Researcher: The target is a DUF3006 family protein from Halanaerobiaceae: MLIIDRFEADKAVIEFSKGDDIVIFDIPRLALPVDVGEGDILSIEINKDASQNRKKEMQKFSDGLFE

The starting nanobody, numbered sequentially along its chain, is: QVQLQESGGGLVQAGGSLRLSCAASGSTFGTIYMGWYRQAPGKEREFVAGISRRGTTNYADSVKGRFTISRDNAKNTVYLQMNSLKPEDTAVYYCAVVEYTSGGVYTVRRSNMDYWGQGTQVTVSS

Modelled complex:
């Protein structure tokens, strides 16, 4: 579980908990949704569609360079 | 700097209860985790219980169901309610805190705590 502990200038301090582990780190505020607040719970997900589309775009660009 | 003052230790019969308190003072803005450790004579210091500012708790297996940690953020104070005490719980109990002010990744239970109190004796007679 990821919880916003607090904000400090351009960063958010995050608590990550899993099992018996508690891990503290920070994330730039620019990387977070604009409406987050202290105590909000976050999730991190892979955007599989965007990842696949970017992979296809990079392949097309590379193939075009060799023609 | 953070200063820690423990209180509430003493002598109690087995099956009894005690409530420990630890007040933090000084620069406490960055105190993200407060906890209790204990050390019996001739043994290594061991983790007992801890609580984050956001209320996430951890307990050593030996105290689960008997001890309850709580935190009053307005007073910068952590409490340990110890019920069903056993002679094996006899130890010096230390309050400790973790500060996080920015930069890097800190794993609370596997890292050294930043500040320690002087300890309070708990003695459980049979």

Modeller: All structures here, and every gain, loss or tie, are computed rather than measured.

Researcher: What does Y33R+S52D+S102T do to the binder?

Modeller: It scores far below the starting sequence, which remains the parent. In the parent, Y33 in CDR1 rests against target I22, S52 in CDR2 hydrogen-bonds to target E15, and S102 in CDR3 hydrogen-bonds to target D26. The variant has no reliable predicted placement. An aspartate facing E15 could be repelled, but the three substitutions cannot be judged separately.

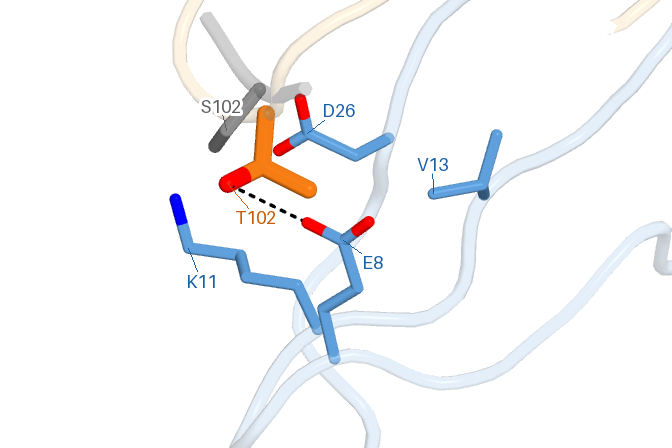
S102T is shown near target E8, K11, V13 and D26, with the old side chain gray, the new one orange and target residues blue. Throughout, dashed lines are the polar contacts of just the one model drawn; the text counts only contacts that most of the models share.

Researcher: And F29Y+I32S+V108A?

Modeller: Predicted affinity is about unchanged, so the parent sequence stays. In CDR1, Y29 keeps the phenylalanine's contact with target R6 and E8 and adds a hydrogen bond to the target's F7 backbone. S32 still touches target I24 and gains a hydrogen bond to R6. In CDR3, A108 holds target I22 as valine does. The extra hydrogen bonds bring no net benefit, perhaps because polar groups must shed water to form them.

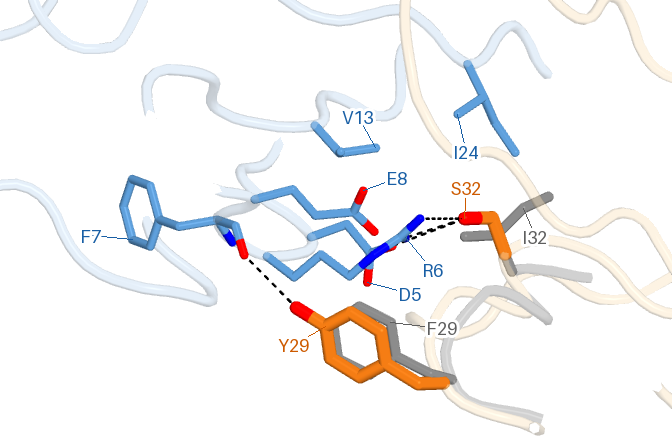
I32S and F29Y are shown with target R6, F7, E8 and I24.

Researcher: What about G104A, in CDR3?

Modeller: That is predicted to be harmful and is dropped. Both glycine and alanine only graze target I24, F25 and D26. Elsewhere, binder F29 loses contact with target E8, but the local contacts offer no explanation.

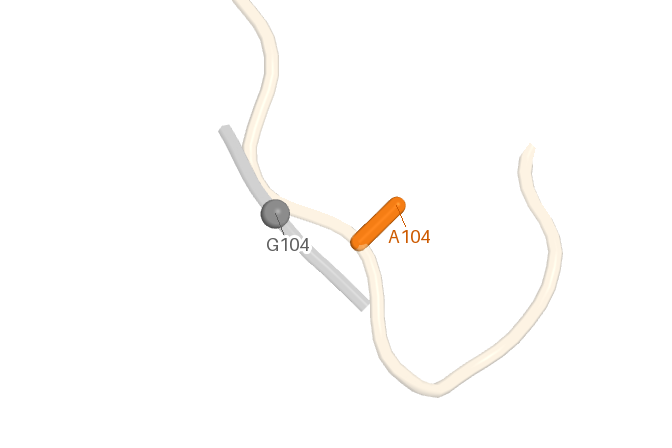
G104A is shown, with no target residue close enough to draw.

Researcher: How does F29M+R54Y+G103F fare?

Modeller: It scores below the parent sequence and is set aside. R54 in CDR2 normally lies against target I3 and forms salt bridges with target D5 and E38, which tyrosine cannot do. F29's ring against target R6 and E8 is also replaced, as is G103, whose backbone bonds to target D26. Losing the charge is a plausible cause, though the model cannot place this variant with confidence.

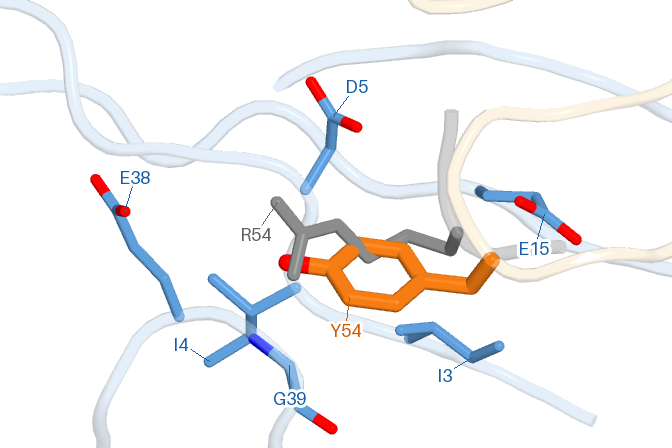
R54Y is shown with target I3, D5, E15 and E38.

Researcher: What happens with Y59G?

Modeller: It is predicted to be harmless, without earning a place in the parent sequence. This CDR2 tyrosine has no consistent target contact, and glycine merely brushes target D20. Binder N58 gains a hydrogen bond to the D20 backbone and binder K64 a salt bridge to its side chain, with no overall gain.

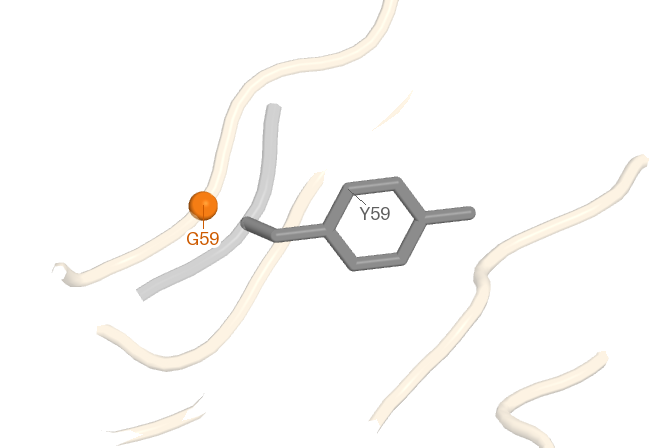
Y59G is shown, with no target residue near enough to appear.

Researcher: And Y100E+T101D+G103A, all in CDR3?

Modeller: Predicted affinity decreases, and none is kept. Y100 lies across target V13, I24 and F25 and hydrogen-bonds to target R6 and D26. Glutamate trades this for contact and a salt bridge with R6, while approaching the like-charged target E8. D101 loses the threonine's faint contact with R6 and E8, and A103 loses the backbone bond to D26. Removing the ring from a hydrophobic patch probably contributes, though this round does not isolate it.

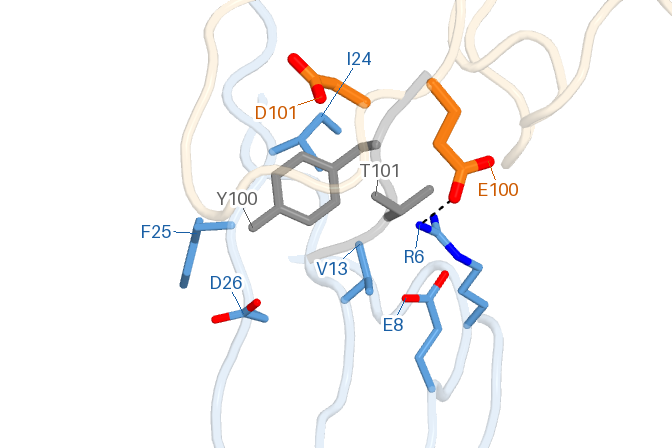
Y100E and T101D are shown with target R6, E8, V13, I24, F25 and D26.

Researcher: What does I32V+S52T+S102I give?

Modeller: It scores above the parent sequence and takes its place. V32 touches target D5 as well as I24. T52 retains the hydrogen bond to target E15 and, with its extra methyl, now packs against E15 and target I22. I102 exchanges a hydrogen bond to target D26 for packing against target E8, K11 and D26, whose side chains offer carbon surface despite their charged tips. Binder N58 also bonds to the target's D20 backbone, while binder Y33 leaves I22. Closer packing may explain the gain, but the credit belongs to the set.

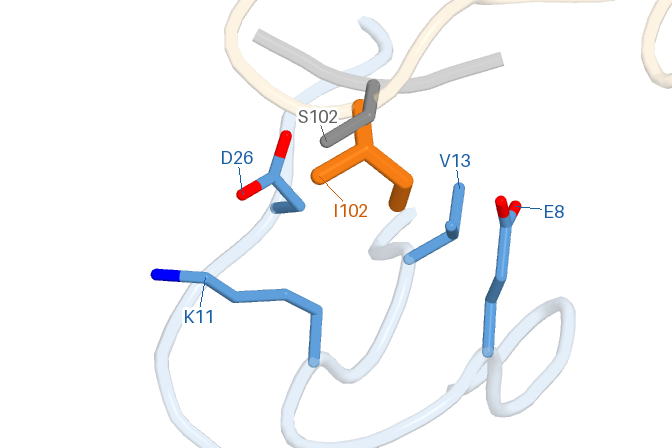
S102I is shown with target E8, K11, V13 and D26.

Researcher: From that parent, what about T52H+Y100S+Y106Q?

Modeller: Predicted affinity decreases sharply, and the set is discarded. Histidine puts a ring where T52 fits against target E15 and I22. Serine removes Y100's broad coverage of target V13, I24 and F25, and glutamine replaces the CDR3 ring of Y106 that rests on I24. With no dependable model of the complex, the cause stays open.

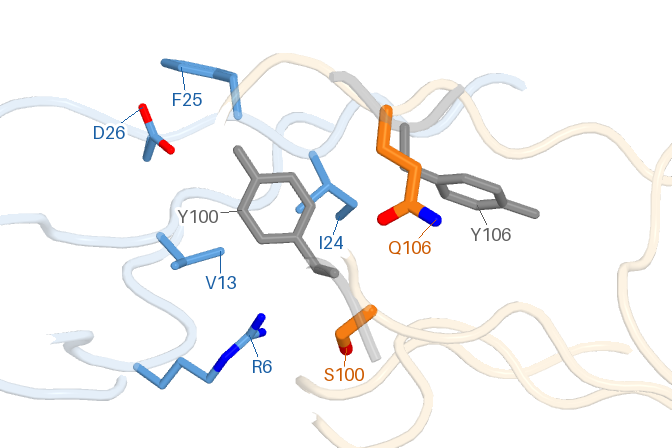
Y100S and Y106Q are shown with target V13, I24, F25 and D26.

Researcher: How does G104S compare?

Modeller: It scores level with the parent sequence, which keeps its glycine. Serine likewise only skims target I24, F25 and D26. Binder Y100 loses its backbone hydrogen bond to target R6 at no evident cost. Since serine is tolerated and the smaller alanine is not, albeit in different parents, size alone cannot explain this position.

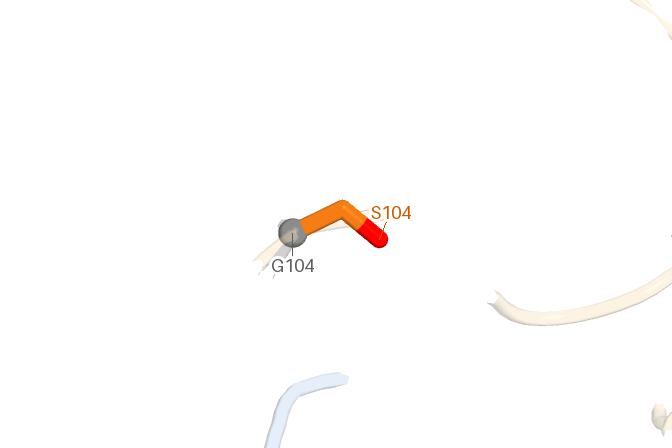
G104S is shown, with no target residue within drawing range.

Researcher: And V108D?

Modeller: That scores below the parent sequence, so valine stays. Aspartate preserves the backbone pairing and packing with target I22, even adding a hydrogen bond to its backbone, and binder R109 gains contact with target D20. However, the new negative charge sits near target D21. Repulsion there plausibly outweighs the additions.

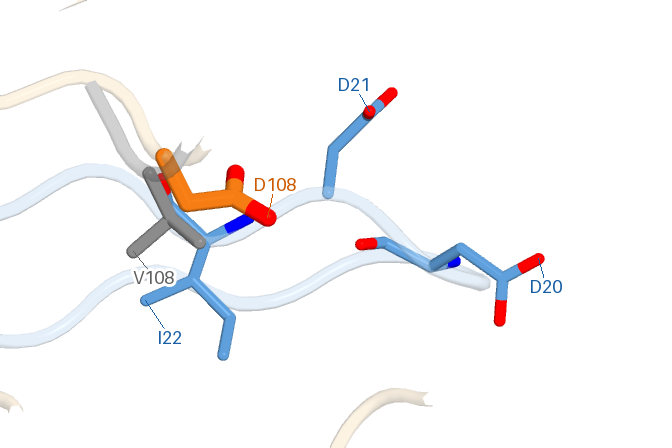
V108D is shown with target D20, D21 and I22.

Researcher: What is the effect of T52N?

Modeller: It is predicted to be very harmful and is not adopted. Asparagine still hydrogen-bonds to target E15 but loses the threonine's packing on target I22. Nearby, binder T56 lets go of both E15 and I22, and binder R54 stops packing against target D5. Binder Y33 gains contacts without rescuing the result. I infer that a bond to E15 is insufficient unless the side chain's shape also lets CDR2 sit closely.

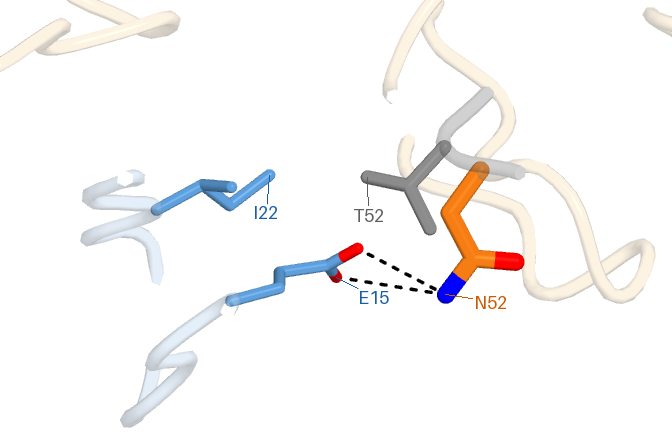
T52N is shown with target E15 and I22.

Researcher: What about G104I?

Modeller: Predicted affinity decreases, and glycine is retained. Isoleucine makes only marginal contact with target I24, F25 and D26, as glycine does. Binder V105 gains contact with F25, and binder Y100 loses its backbone bond to target R6. That bond also disappears with the harmless serine, so these contacts do not account for the drop.

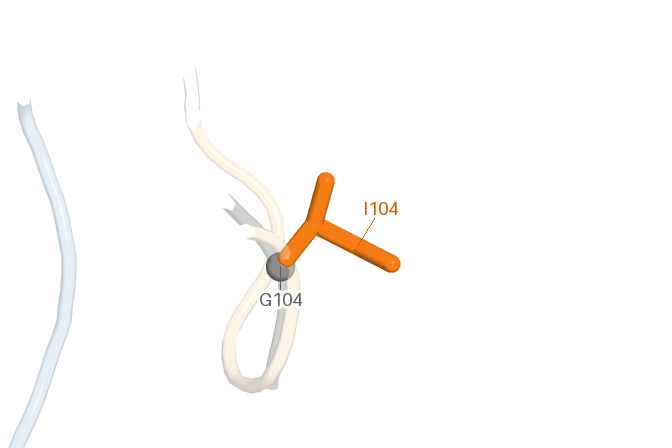
G104I is shown, with no target residue close enough to include.

Researcher: And V32W+T52Y+T57I?

Modeller: It scores far below the parent sequence, which stands. Large aromatics replace V32, next to target D5 and I24, and T52, next to target E15 and I22. T57 in CDR2 hardly reaches I22 in the parent. Crowding is a reasonable guess, but the variant's position on the target is too uncertain to confirm it.

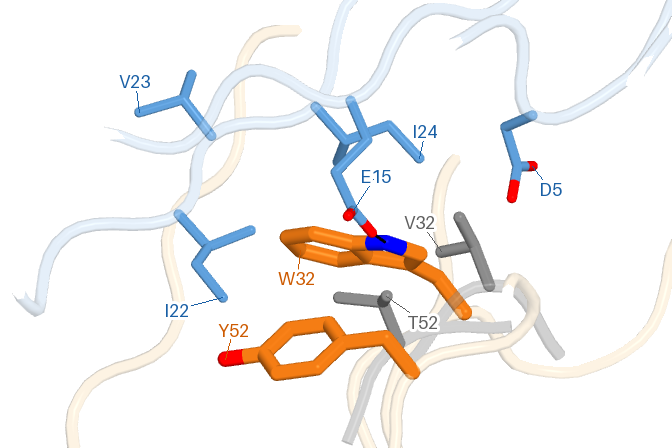
V32W and T52Y are shown with target D5, E15, I22 and I24.

Researcher: What does V108A do on its own?

Modeller: Predicted affinity increases, and this becomes the parent sequence. Alanine keeps the valine's backbone pairing and packing with target I22, so the contacts do not reveal why. Perhaps a small, uncharged side chain lets the backbones pair more comfortably. The same substitution is part of the earlier neutral set with F29Y+I32S, where its companions or the different parent may mask a benefit.

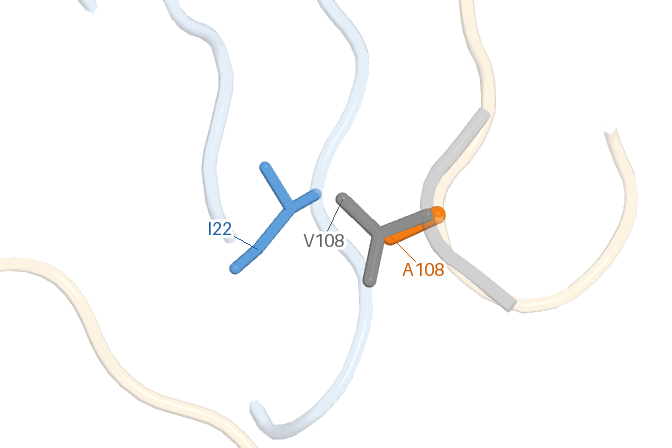
V108A is shown with target I22.

Researcher: How about T52L+Y106I+A108S?

Modeller: The combination is predicted to be strongly harmful and is left behind. I106 and S108 retain the backbone pairing and packing with target I24 and I22, respectively. L52 packs against target E15, I22 and I24 but lacks the hydroxyl that bonds to E15. Binder T56 again loses E15 and I22, and binder R54 loses its salt bridge to target D5, although the CDR2 backbone forms new bonds to E15. The resemblance to T52N suggests position 52 is responsible, without proving it.

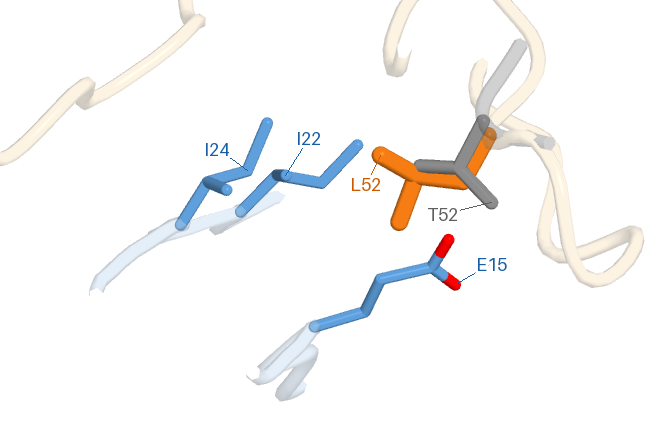
T52L is shown with target E15, I22 and I24.

Researcher: And Y100D?

Modeller: Predicted affinity decreases steeply, so tyrosine stays. Aspartate holds no lasting target contact, giving up the packing on target V13, I24, F25 and D26 and the hydrogen bonds to target R6 and D26. Binder I102 also loses target K11. This single substitution supports Y100 as an anchor: a short, charged side chain probably cannot cover the hydrophobic patch and is poorly suited to the acidic D26 beside it.

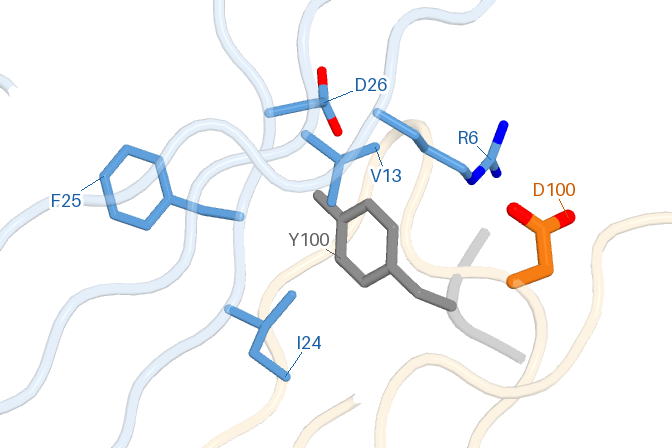
Y100D is shown with target R6, V13, I24, F25 and D26.

Researcher: What comes of F29V+R54L+T56I?

Modeller: It scores below the parent sequence and is not carried forward. V29 no longer holds target R6 and E8. L54 still packs against target I3 and D5 and gains contact with target E15, but forfeits the salt bridges to D5 and target E38. I56 touches I3 and target I22 while losing the hydrogen bond to E15. Hydrophobic contact seems a poor exchange on this acidic surface, though the missing F29 ring may also matter.

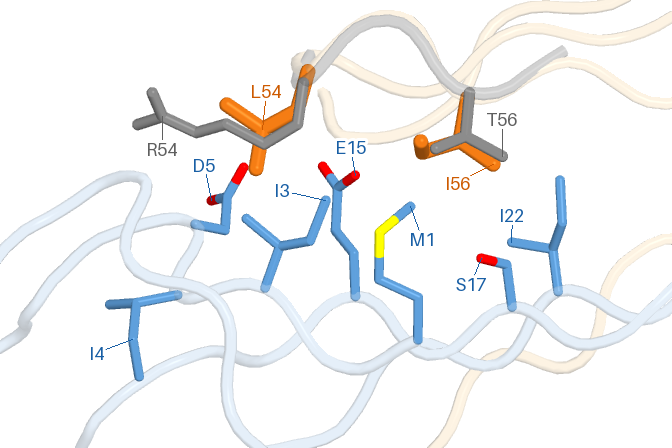
R54L and T56I are shown with target I3, D5, E15 and I22.

Researcher: What about N58S+Y100H+Y106S?

Modeller: This scores far below the parent sequence, which is unchanged. S58 loses the asparagine's hydrogen bond to the target's D20 backbone and most of its contact with target I22. H100 still covers target V13, I24 and F25 and bonds to the side chain of target D26, but loses the bonds to the D26 backbone and target R6. S106 keeps its backbone pairing with I24 without the packing. Several small losses may be adding up.

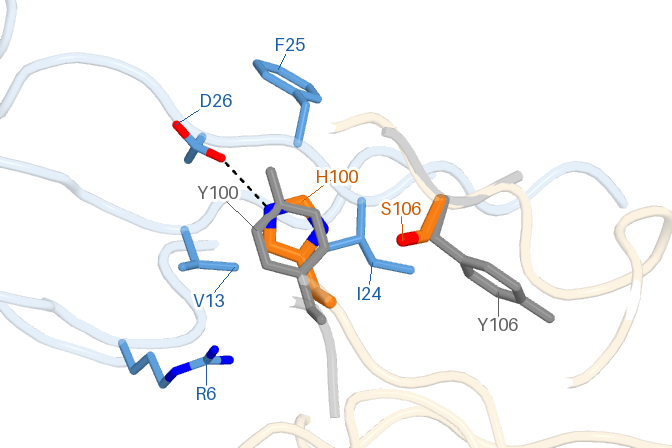
Y100H and Y106S are shown with target R6, V13, I24, F25 and D26.

Researcher: And V32I?

Modeller: It is predicted to be neutral, and valine remains. Isoleucine, the starting residue, touches target D5 and I24 just as valine does. This suggests the gain from I32V+S52T+S102I comes mainly from S52T, S102I or both.

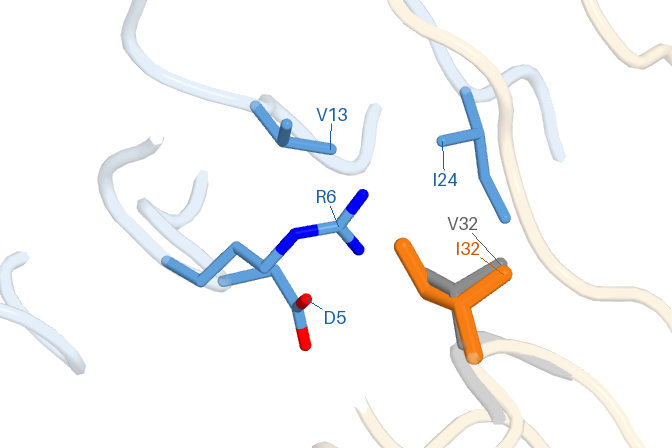
V32I is shown with target D5, R6, V13 and I24.

Researcher: Which design is best overall?

Modeller: The one carrying I32V+S52T+S102I+V108A, which scores far above the start, with moderate confidence in its predicted interface: QVQLQESGGGLVQAGGSLRLSCAASGSTFGTVYMGWYRQAPGKEREFVAGITRRGTTNYADSVKGRFTISRDNAKNTVYLQMNSLKPEDTAVYYCAVVEYTIGGVYTARRSNMDYWGQGTQVTVSS

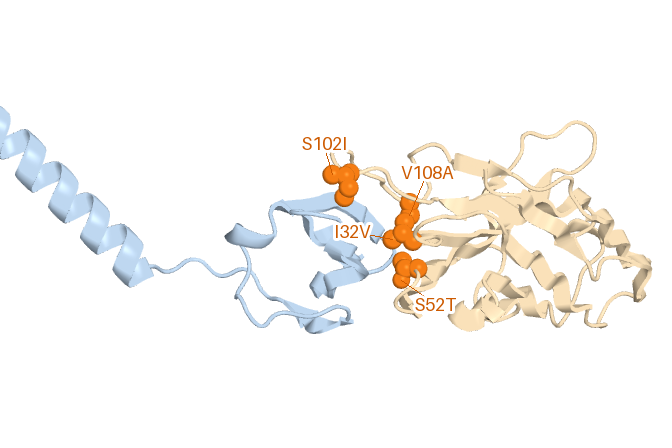
The whole final complex is shown with the target pale blue, the binder pale orange and the side chains that differ from the start as orange spheres.

Researcher: What does this target want from a binder?

Modeller: The predictions favor covering its hydrophobic strand residues while satisfying the acidic groups around them. In CDR3, that means tyrosine at 100 over target V13, I24 and F25, bonded to target D26. Binder positions 106 and 108 pair backbones with target I24 and I22, and 108 does best as a small, uncharged alanine. The best design also has isoleucine at 102 against target E8 and K11, and glycine at 103 bonding to D26 through its backbone.

In CDR2, the predictions favor a compact hydroxyl residue at 52, threonine in the best design, with T56 also bonding to target E15. Binder R53 and R54 meet target D5, and R54 reaches target E38 too, although their individual contributions are untested. In CDR1, valine or isoleucine serves at 32, and an aromatic ring at 29 maintains contact with target R6 and E8.

They disfavor acidic side chains at binder positions 100 and 108, alanine or isoleucine at 104, and asparagine at 52. Every combination with a charged or bulkier residue at 52, or without R54, also scores below its parent sequence.